Client: Which surface of the target, the antitoxin YezG, does this minibinder cover?

Consultant: A patch where helices meet a run of beta strand, with loops at the rim. Every structure and binding effect here is computed; none is measured.

Client: The target sequence is MIDESKLTKYYSEIAGKLDEIIPVKWDKISMYAEEVGDVSSVSFYYYTDNCMELHHSGDISEEYNVDEEIFDSLTDELIAINKKLWLEFRNAGESTWCSLTFNLDCNWKFKAKFAYERDNEIGRLEREIRWAYDELGIVPEDEYERELLEEYLKEQGKSL

The starting binder is MMTRLELLRRAAEIVIERMREEGEADEDFGIEVDENGEITFYMQIEQAAEALVLLLQILRELEQ

Backbone model:
Amino acid sequence: MIDESKLTKYYSEIAGKLDEIIPVKWDKISMYAEEVGDVSSVSFYYYTDNCMELHHSGDISEEYNVDEEIFDSLTDELIAINKKLWLEFRNAGESTWCSLTFNLDCNWKFKAKFAYERDNEIGRLEREIRWAYDELGIVPEDEYERELLEEYLKEQGKSL
Amino acid sequence: MMTRLELLRRAAEIVIERMREEGEADEDFGIEVDENGEITFYMQIEQAAEALVLLLQILRELEQ
Repeated sequence: MIDESKLTKYYSEIAGKLDEIIPVKWDKISMYAEEVGDVSSVSFYYYTDNCMELHHSGDISEEYNVDEEIFDSLTDELIAINKKLWLEFRNAGESTWCSLTFNLDCNWKFKAKFAYERDNEIGRLEREIRWAYDELGIVPEDEYERELLEEYLKEQGKSL
Repeated sequence: MMTRLELLRRAAEIVIERMREEGEADEDFGIEVDENGEITFYMQIEQAAEALVLLLQILRELEQ
């Protein structure tokens, strides 16, 4: 059986690490973490200026002149926390999730979404593009990435 | 006989009912199960941990 106190600990550590990584005041965060075989990954979007400005975690170092080594170290810590959460499911004999969506607002109210299936025929970037659109309505600015999203939506009988 | 998706939705309903009866819920408190069986908890962090443990317990009971 999953240890409730450890779940609370890891949820709180995820929230605290996200707050630590973002160098400015934020309004909302949407985190996407994958646990796929031996590979763990994380990225997130966050909103500033009363939810008027959207940012991606990958731009933090350049946008705010944060030392890349420091940013990478903090990101690795976040990945480790997500892995520990995943291990609680595995060690308790529960089904293990493939991805976690963790949404946090500035009142520290959160939503956690566990997904148990993923498309193994596409890469991590394409999975994130689909997730970002489905979860947040984000359309990539990059033409290649936008074409990937358009193909995804076409398969669902949809368009941009 | 109930499908797995129906069992998940039923378990989520029971968890919400129990936690509301215990005075833990506010208006933003909920558990959602979509058509793919993906589970969303929207509540305070410590409530979500309790809700997940209860959900798994109740699901196991319903499956027997």

My first mutant is p.Phe41Asp, in the binder's second strand. Does it bind better?

Consultant: Phe41 has no contacts to assign, because the starting design has no reliable placement on the target. And no, binding is predicted to be worse. The mutant is also unplaced, so contacts cannot explain why. The start remains the working design.

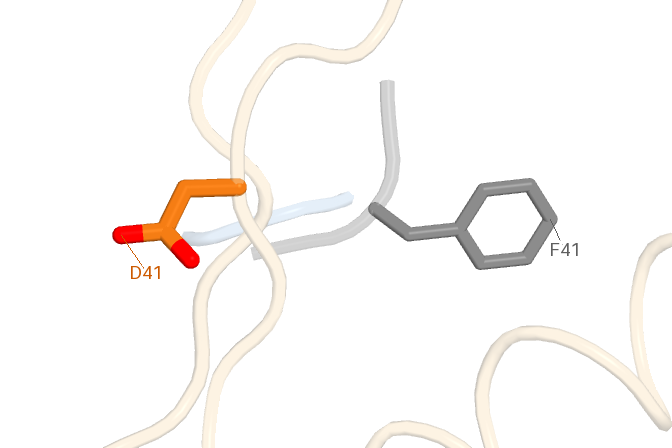
The p.Phe41Asp site with the old binder laid onto the new pose, old side chain gray and new orange; target residues, blue in these close-ups, are too distant to appear. Only one of the repeated predictions is pictured each time, with dashes for its possible hydrogen bonds; the text follows the consensus of the predictions, so the two can differ.

Client: What is the expected effect of p.Ile39Thr + p.Ile45Phe? These sit in the second strand and second helix, again without known contacts.

Consultant: The pair is expected to diminish binding. No trustworthy pose emerges, and this mutant alone cannot tell us which substitution is responsible.

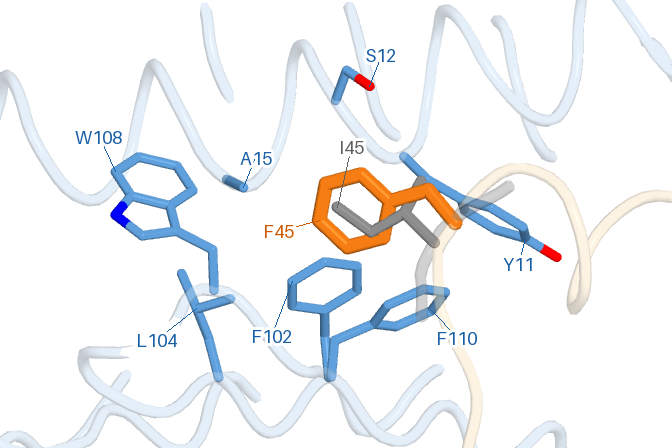
The p.Ile45Phe substitution with target residues including Tyr11, Phe102 and Phe110.

Client: Does the starting binder do better with p.Ile45Phe alone?

Consultant: Yes, the prediction is better, and a credible pose appears. Phe45 rests against target Tyr11, Ser12, Ala15, Phe102 and Phe110. Its ring probably fills this largely aromatic pocket between helix and sheet better than isoleucine does. That also points to Thr39 as the liability in the previous pair. The Phe45 mutant becomes the working design.

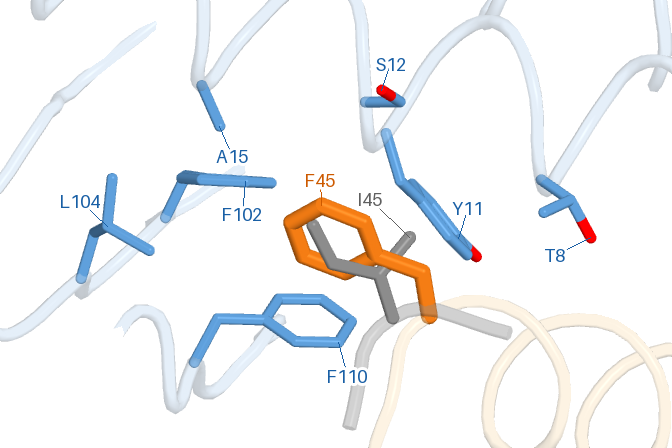
The p.Ile45Phe substitution with target Tyr11, Ser12, Ala15, Phe102 and Phe110.

Client: In the binder's second helix, Ala49 touches target Glu4, Leu7 and Thr8, and Arg60 forms a salt bridge with target Glu94. Does p.Ala49Met + p.Arg60His make it stick better?

Consultant: No, it makes predicted binding much worse, and the pose becomes uncertain. Methionine may crowd the target helix, while the shorter, mostly neutral histidine would be a poor partner for Glu94. Either could be the cause.

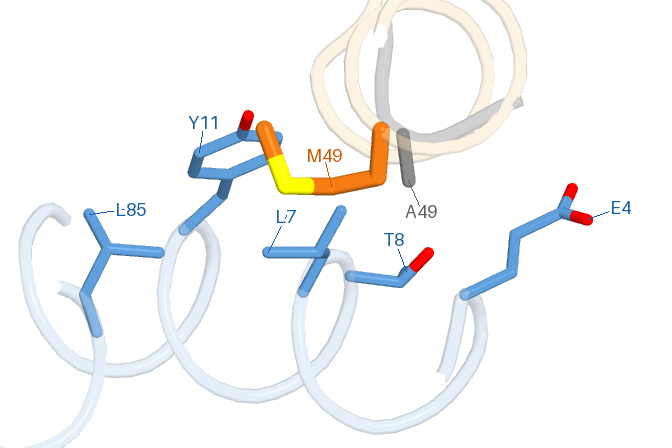
The p.Ala49Met substitution, laid onto the earlier pose, with target Glu4, Leu7, Thr8 and Tyr11.

Client: Does p.Thr40Glu + p.Arg60Ile raise binding? Thr40, on the second strand, lies against target Lys113, and Arg60 still pairs with Glu94.

Consultant: No, modelled binding falls sharply, with no dependable pose. Isoleucine cannot form the salt bridge, and glutamate favors a strand less than threonine does, despite the nearby lysine. Both mutants lacking Arg60 fare badly, but each has another substitution.

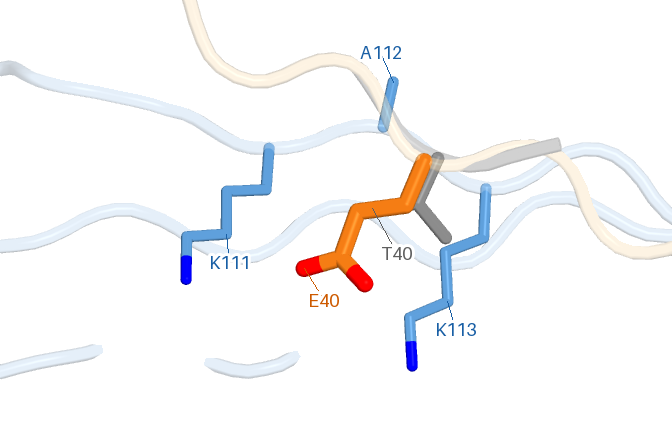
The p.Thr40Glu substitution with target Lys111, Ala112 and Lys113.

Client: What should I expect from p.Val53Tyr? That helix valine meets target Ile2 and Glu4.

Consultant: Expect greatly diminished binding. The model can no longer place the binder reliably. Tyrosine is probably too bulky for this spot against the start of the target chain.

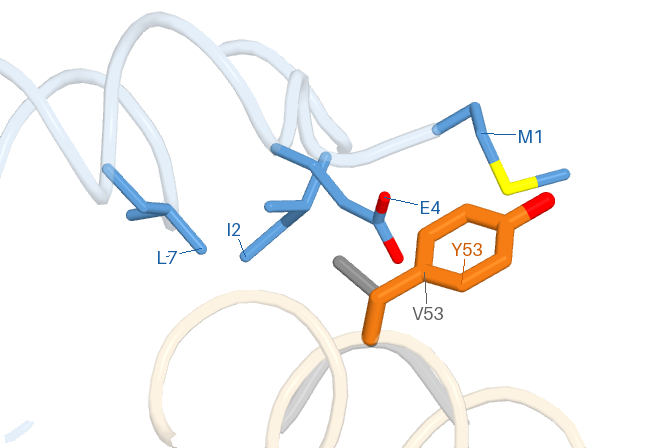
The p.Val53Tyr substitution with target Met1, Ile2, Glu4 and Leu7.

Client: On the same helix, Leu52 contacts target Leu7 and Phe89, and Leu56 contacts target Glu94. Is binding better with p.Leu52Val + p.Leu56His?

Consultant: Yes, it is predicted to be better. Val52 keeps both partners, His56 touches target Ile2 and Phe89 as well as Glu94, and binder Val53 now reaches target Met1. The smaller valine may let the helix settle, and histidine may suit a partly polar rim, but their contributions cannot be separated. Both join Phe45 in the working design.

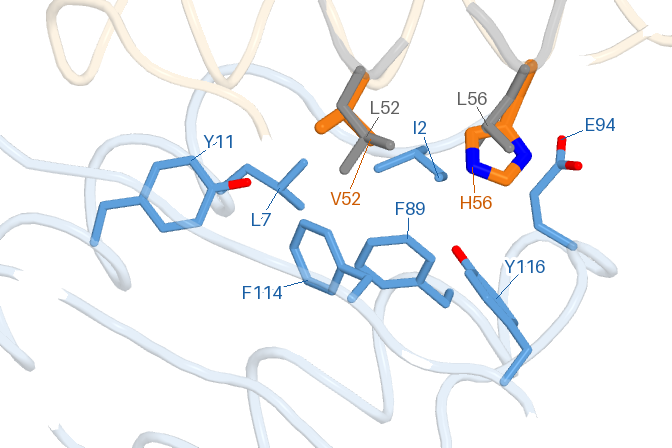
The p.Leu52Val + p.Leu56His substitutions with target residues including Ile2, Leu7, Phe89 and Glu94.

Client: Next door, binder Gln57 leans on target Met1. Does p.Gln57Ala help it stick?

Consultant: No, computed binding stays roughly where it was. Alanine makes no lasting contact, so that touch at the target's terminus seems to be worth little. The working design keeps Gln57.

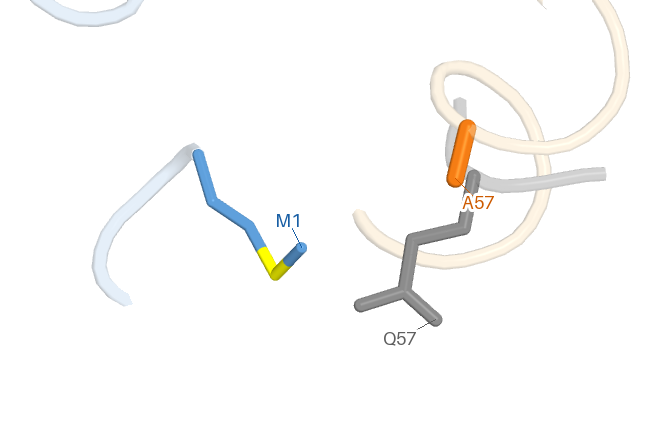
The p.Gln57Ala substitution with target Met1.

Client: Does p.Glu38Arg + p.His56Leu increase binding?

Consultant: Glu38, on the second strand, touches target Lys113 and Ala115, forming a salt bridge with the lysine while lying near the like-charged target Glu135. His56 meets Ile2, Phe89 and Glu94. With both replaced, predicted binding drops steeply and the pose is in doubt. Arginine could repel Lys113, and restoring leucine may undo the histidine's contacts; the blame cannot be divided.

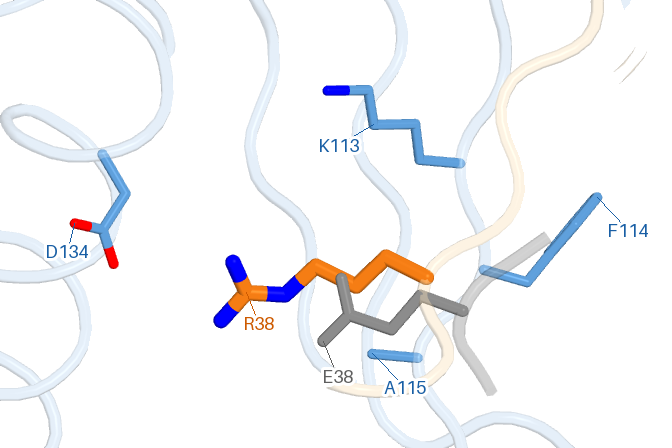
The p.Glu38Arg substitution with target Lys113, Phe114, Ala115 and Asp134.

Client: Binder Glu46, early in the second helix, rests on target Thr8. What is the expected effect of p.Glu46Asn?

Consultant: It is expected to diminish binding severely, leaving no reliable pose. One contact hardly explains so much. Asparagine is shorter, uncharged and less suited to a helix, so it might also unsettle the turn that holds Phe45.

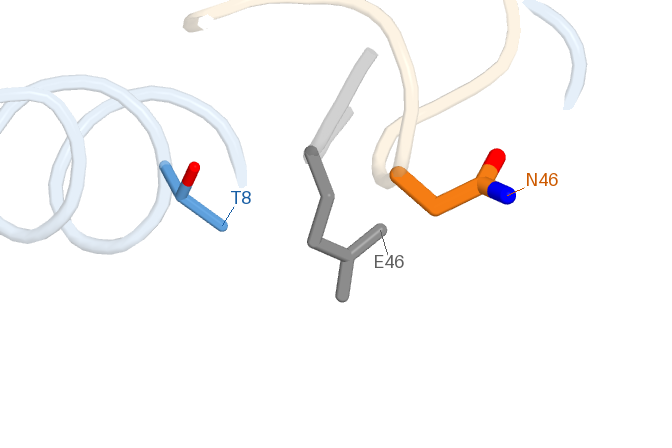
The p.Glu46Asn substitution with target Thr8.

Client: Is the working design better with p.Ala49Met by itself? Ala49 still faces target Glu4, Leu7 and Thr8.

Consultant: No, far worse in the prediction, and the binder loses its defined placement. Methionine is enough to do this without any change at Arg60, probably because the two helices approach too closely for a long side chain.

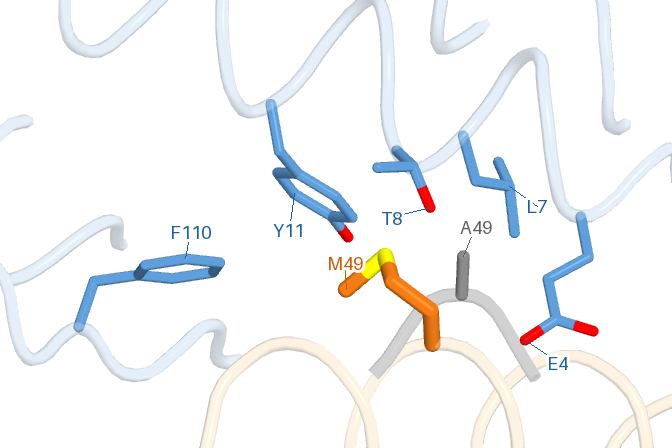
The p.Ala49Met substitution with target Glu4, Leu7, Thr8, Tyr11 and Phe110.

Client: Would p.Ala49Ile, facing those same three residues, make it stick better?

Consultant: No, it makes modelled binding much worse, again without a convincing pose. Both a flexible and a branched hydrophobic replacement fare badly, which suggests that alanine's small size is what counts.

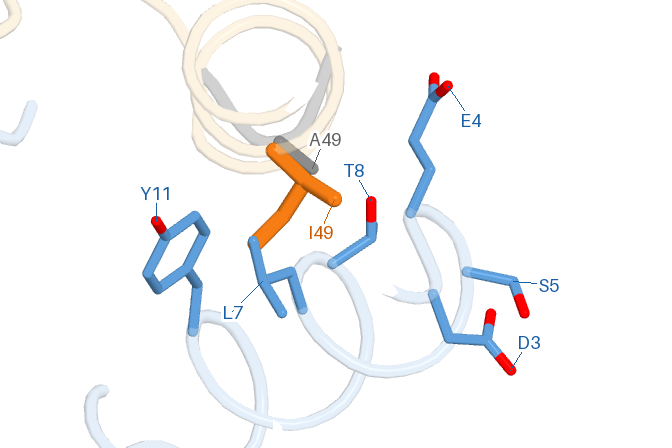
The p.Ala49Ile substitution, laid onto the earlier pose, with target residues including Glu4, Leu7 and Thr8.

Client: Does p.Glu27Lys + p.Glu38Ile raise binding? Glu27 is in a binder loop with no regular target contact, and Glu38 has its partners Lys113 and Ala115.

Consultant: No, predicted binding is far lower. Lys27 stays clear of the target, and Ile38 keeps only Ala115. Binder Asp34 also loses its salt bridge to Lys113, although His56 gains target Tyr116. Leaving Lys113 without these partners is a plausible cause, but the charge reversal at 27 could contribute.

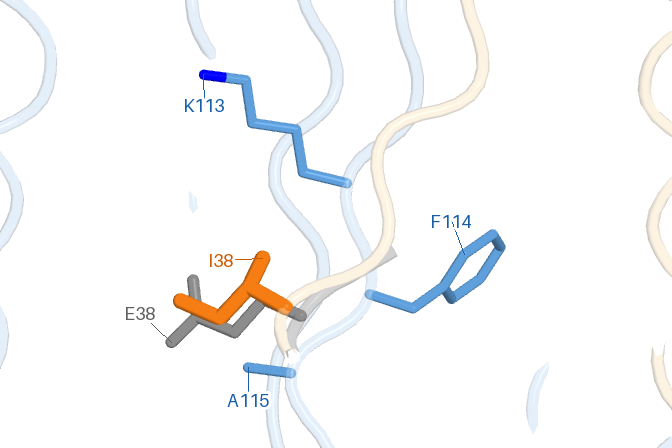
The p.Glu38Ile substitution with target Lys113, Phe114 and Ala115.

Client: And what should p.Glu38Gln do to binding, at that same site beside Lys113, Ala115 and Glu135?

Consultant: It is expected to have essentially no effect. Glutamine still lies against Lys113 and Ala115, giving up both the salt bridge and the repulsion from Glu135, which may cancel out. A negative charge is apparently optional here. Glu38 stays in the working design.

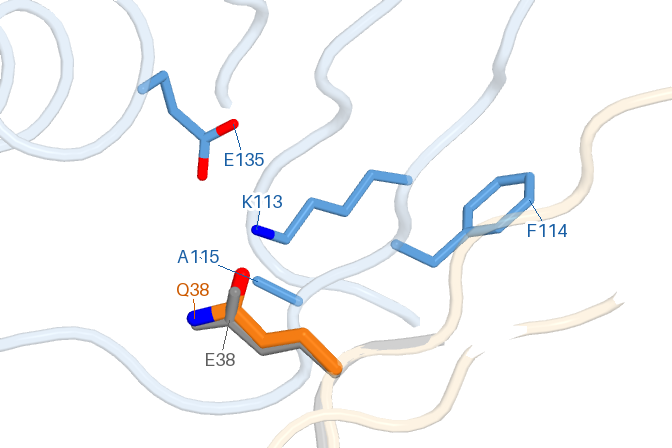
The p.Glu38Gln substitution with target Lys113, Phe114, Ala115 and Glu135.

Client: Binder Met43, in the loop after the second strand, only grazes target Phe110, while Val52 sits against Leu7 and Phe89. Is binding better with p.Met43Arg + p.Val52Thr?

Consultant: No, it is computed to be far worse, despite new hydrogen bonds. Arg43 makes one with Phe110, backbone to backbone, and Thr52 makes one with target Tyr11 while keeping valine's partners. Phe45 loses contact with Phe102. Burying a hydroxyl among hydrophobic residues may be costly, as may bringing arginine to a lysine-rich strand, but neither is tested alone.

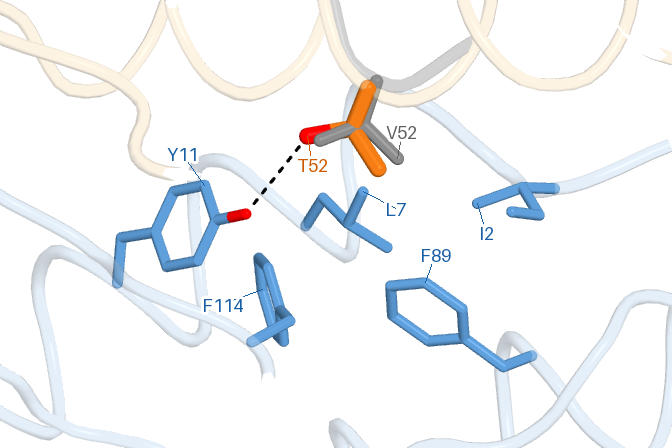
The p.Val52Thr substitution with target Ile2, Leu7, Tyr11, Phe89 and Phe114.

Client: Ile31, in the binder's first strand, has no steady contact with the target. Does p.Ile31Val make it stick better?

Consultant: Yes, it greatly improves predicted binding and is carried into the working design. Val31 stays off the target too, but binder Thr40 gains target Lys111, and Met43 gains Lys109 plus a backbone hydrogen bond with Phe110. Meanwhile Phe45 loses Phe102, and binder Ala48 loses Tyr11. Removing a methyl group may let the binder's sheet sit better against the target strand, though that is an inference. Since Phe102 contact is lost here as well, its loss is unlikely to explain the previous mutant.

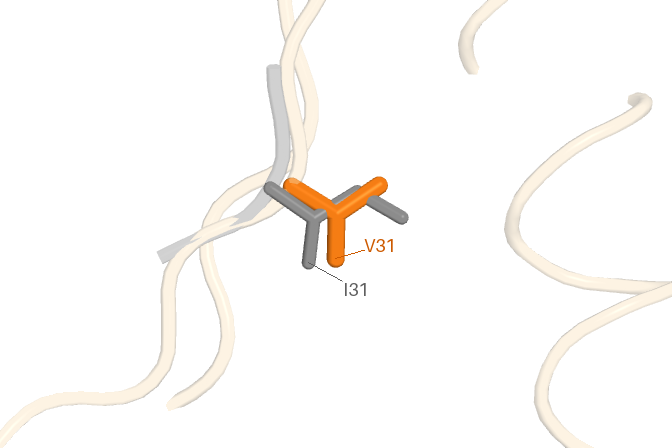
The p.Ile31Val substitution, with no target residue near enough to be drawn.

Client: Which design comes out best overall?

Consultant: The one with p.Ile31Val + p.Ile45Phe + p.Leu52Val + p.Leu56His. It is predicted to bind far better than the start, and its interface is modelled with confidence.

Its sequence is MMTRLELLRRAAEIVIERMREEGEADEDFGVEVDENGEITFYMQFEQAAEAVVLLHQILRELEQ

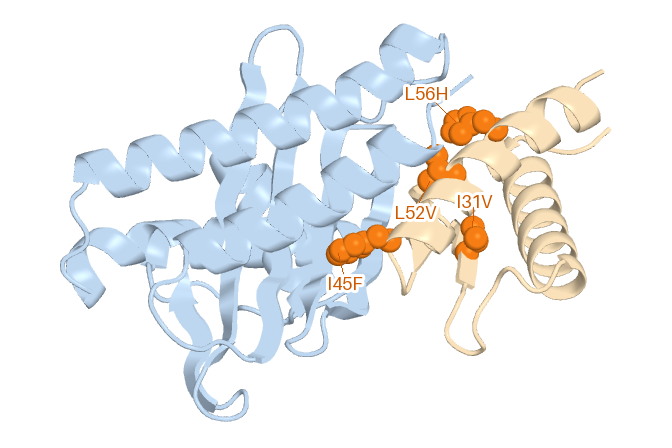
The whole final complex, target pale blue and binder pale orange, with side chains that differ from the start as orange spheres.

Client: So what does this target want from a binder?

Consultant: The predictions favor a strand and a helix working together. Binder Ile39, Phe41 and Met43 make backbone hydrogen bonds with target Phe114, Ala112 and Phe110, extending the sheet. Keep 39 and 41 hydrophobic, with valine at 31 in the supporting strand. At 38, glutamate or glutamine suits target Lys113, and binder Asp28 offers a salt bridge to target Lys109.

On the helix, they favor phenylalanine at 45, which finally sits among target Tyr11, Ser12, Ala15, Trp108 and Phe110. Next come glutamate at 46, a tiny alanine at 49 and a compact valine at 53. Val52 with His56 is favored as a pair, and Arg60 is worth keeping opposite target Glu94, though it was never changed alone. Position 57 tolerates alanine.

The clearest things to avoid are extra bulk at 49 or 53, asparagine at 46, aspartate at 41 and threonine at 39. Arginine or isoleucine at 38, arginine at 43 and threonine at 52 are also suspect, but that evidence comes only from double mutants.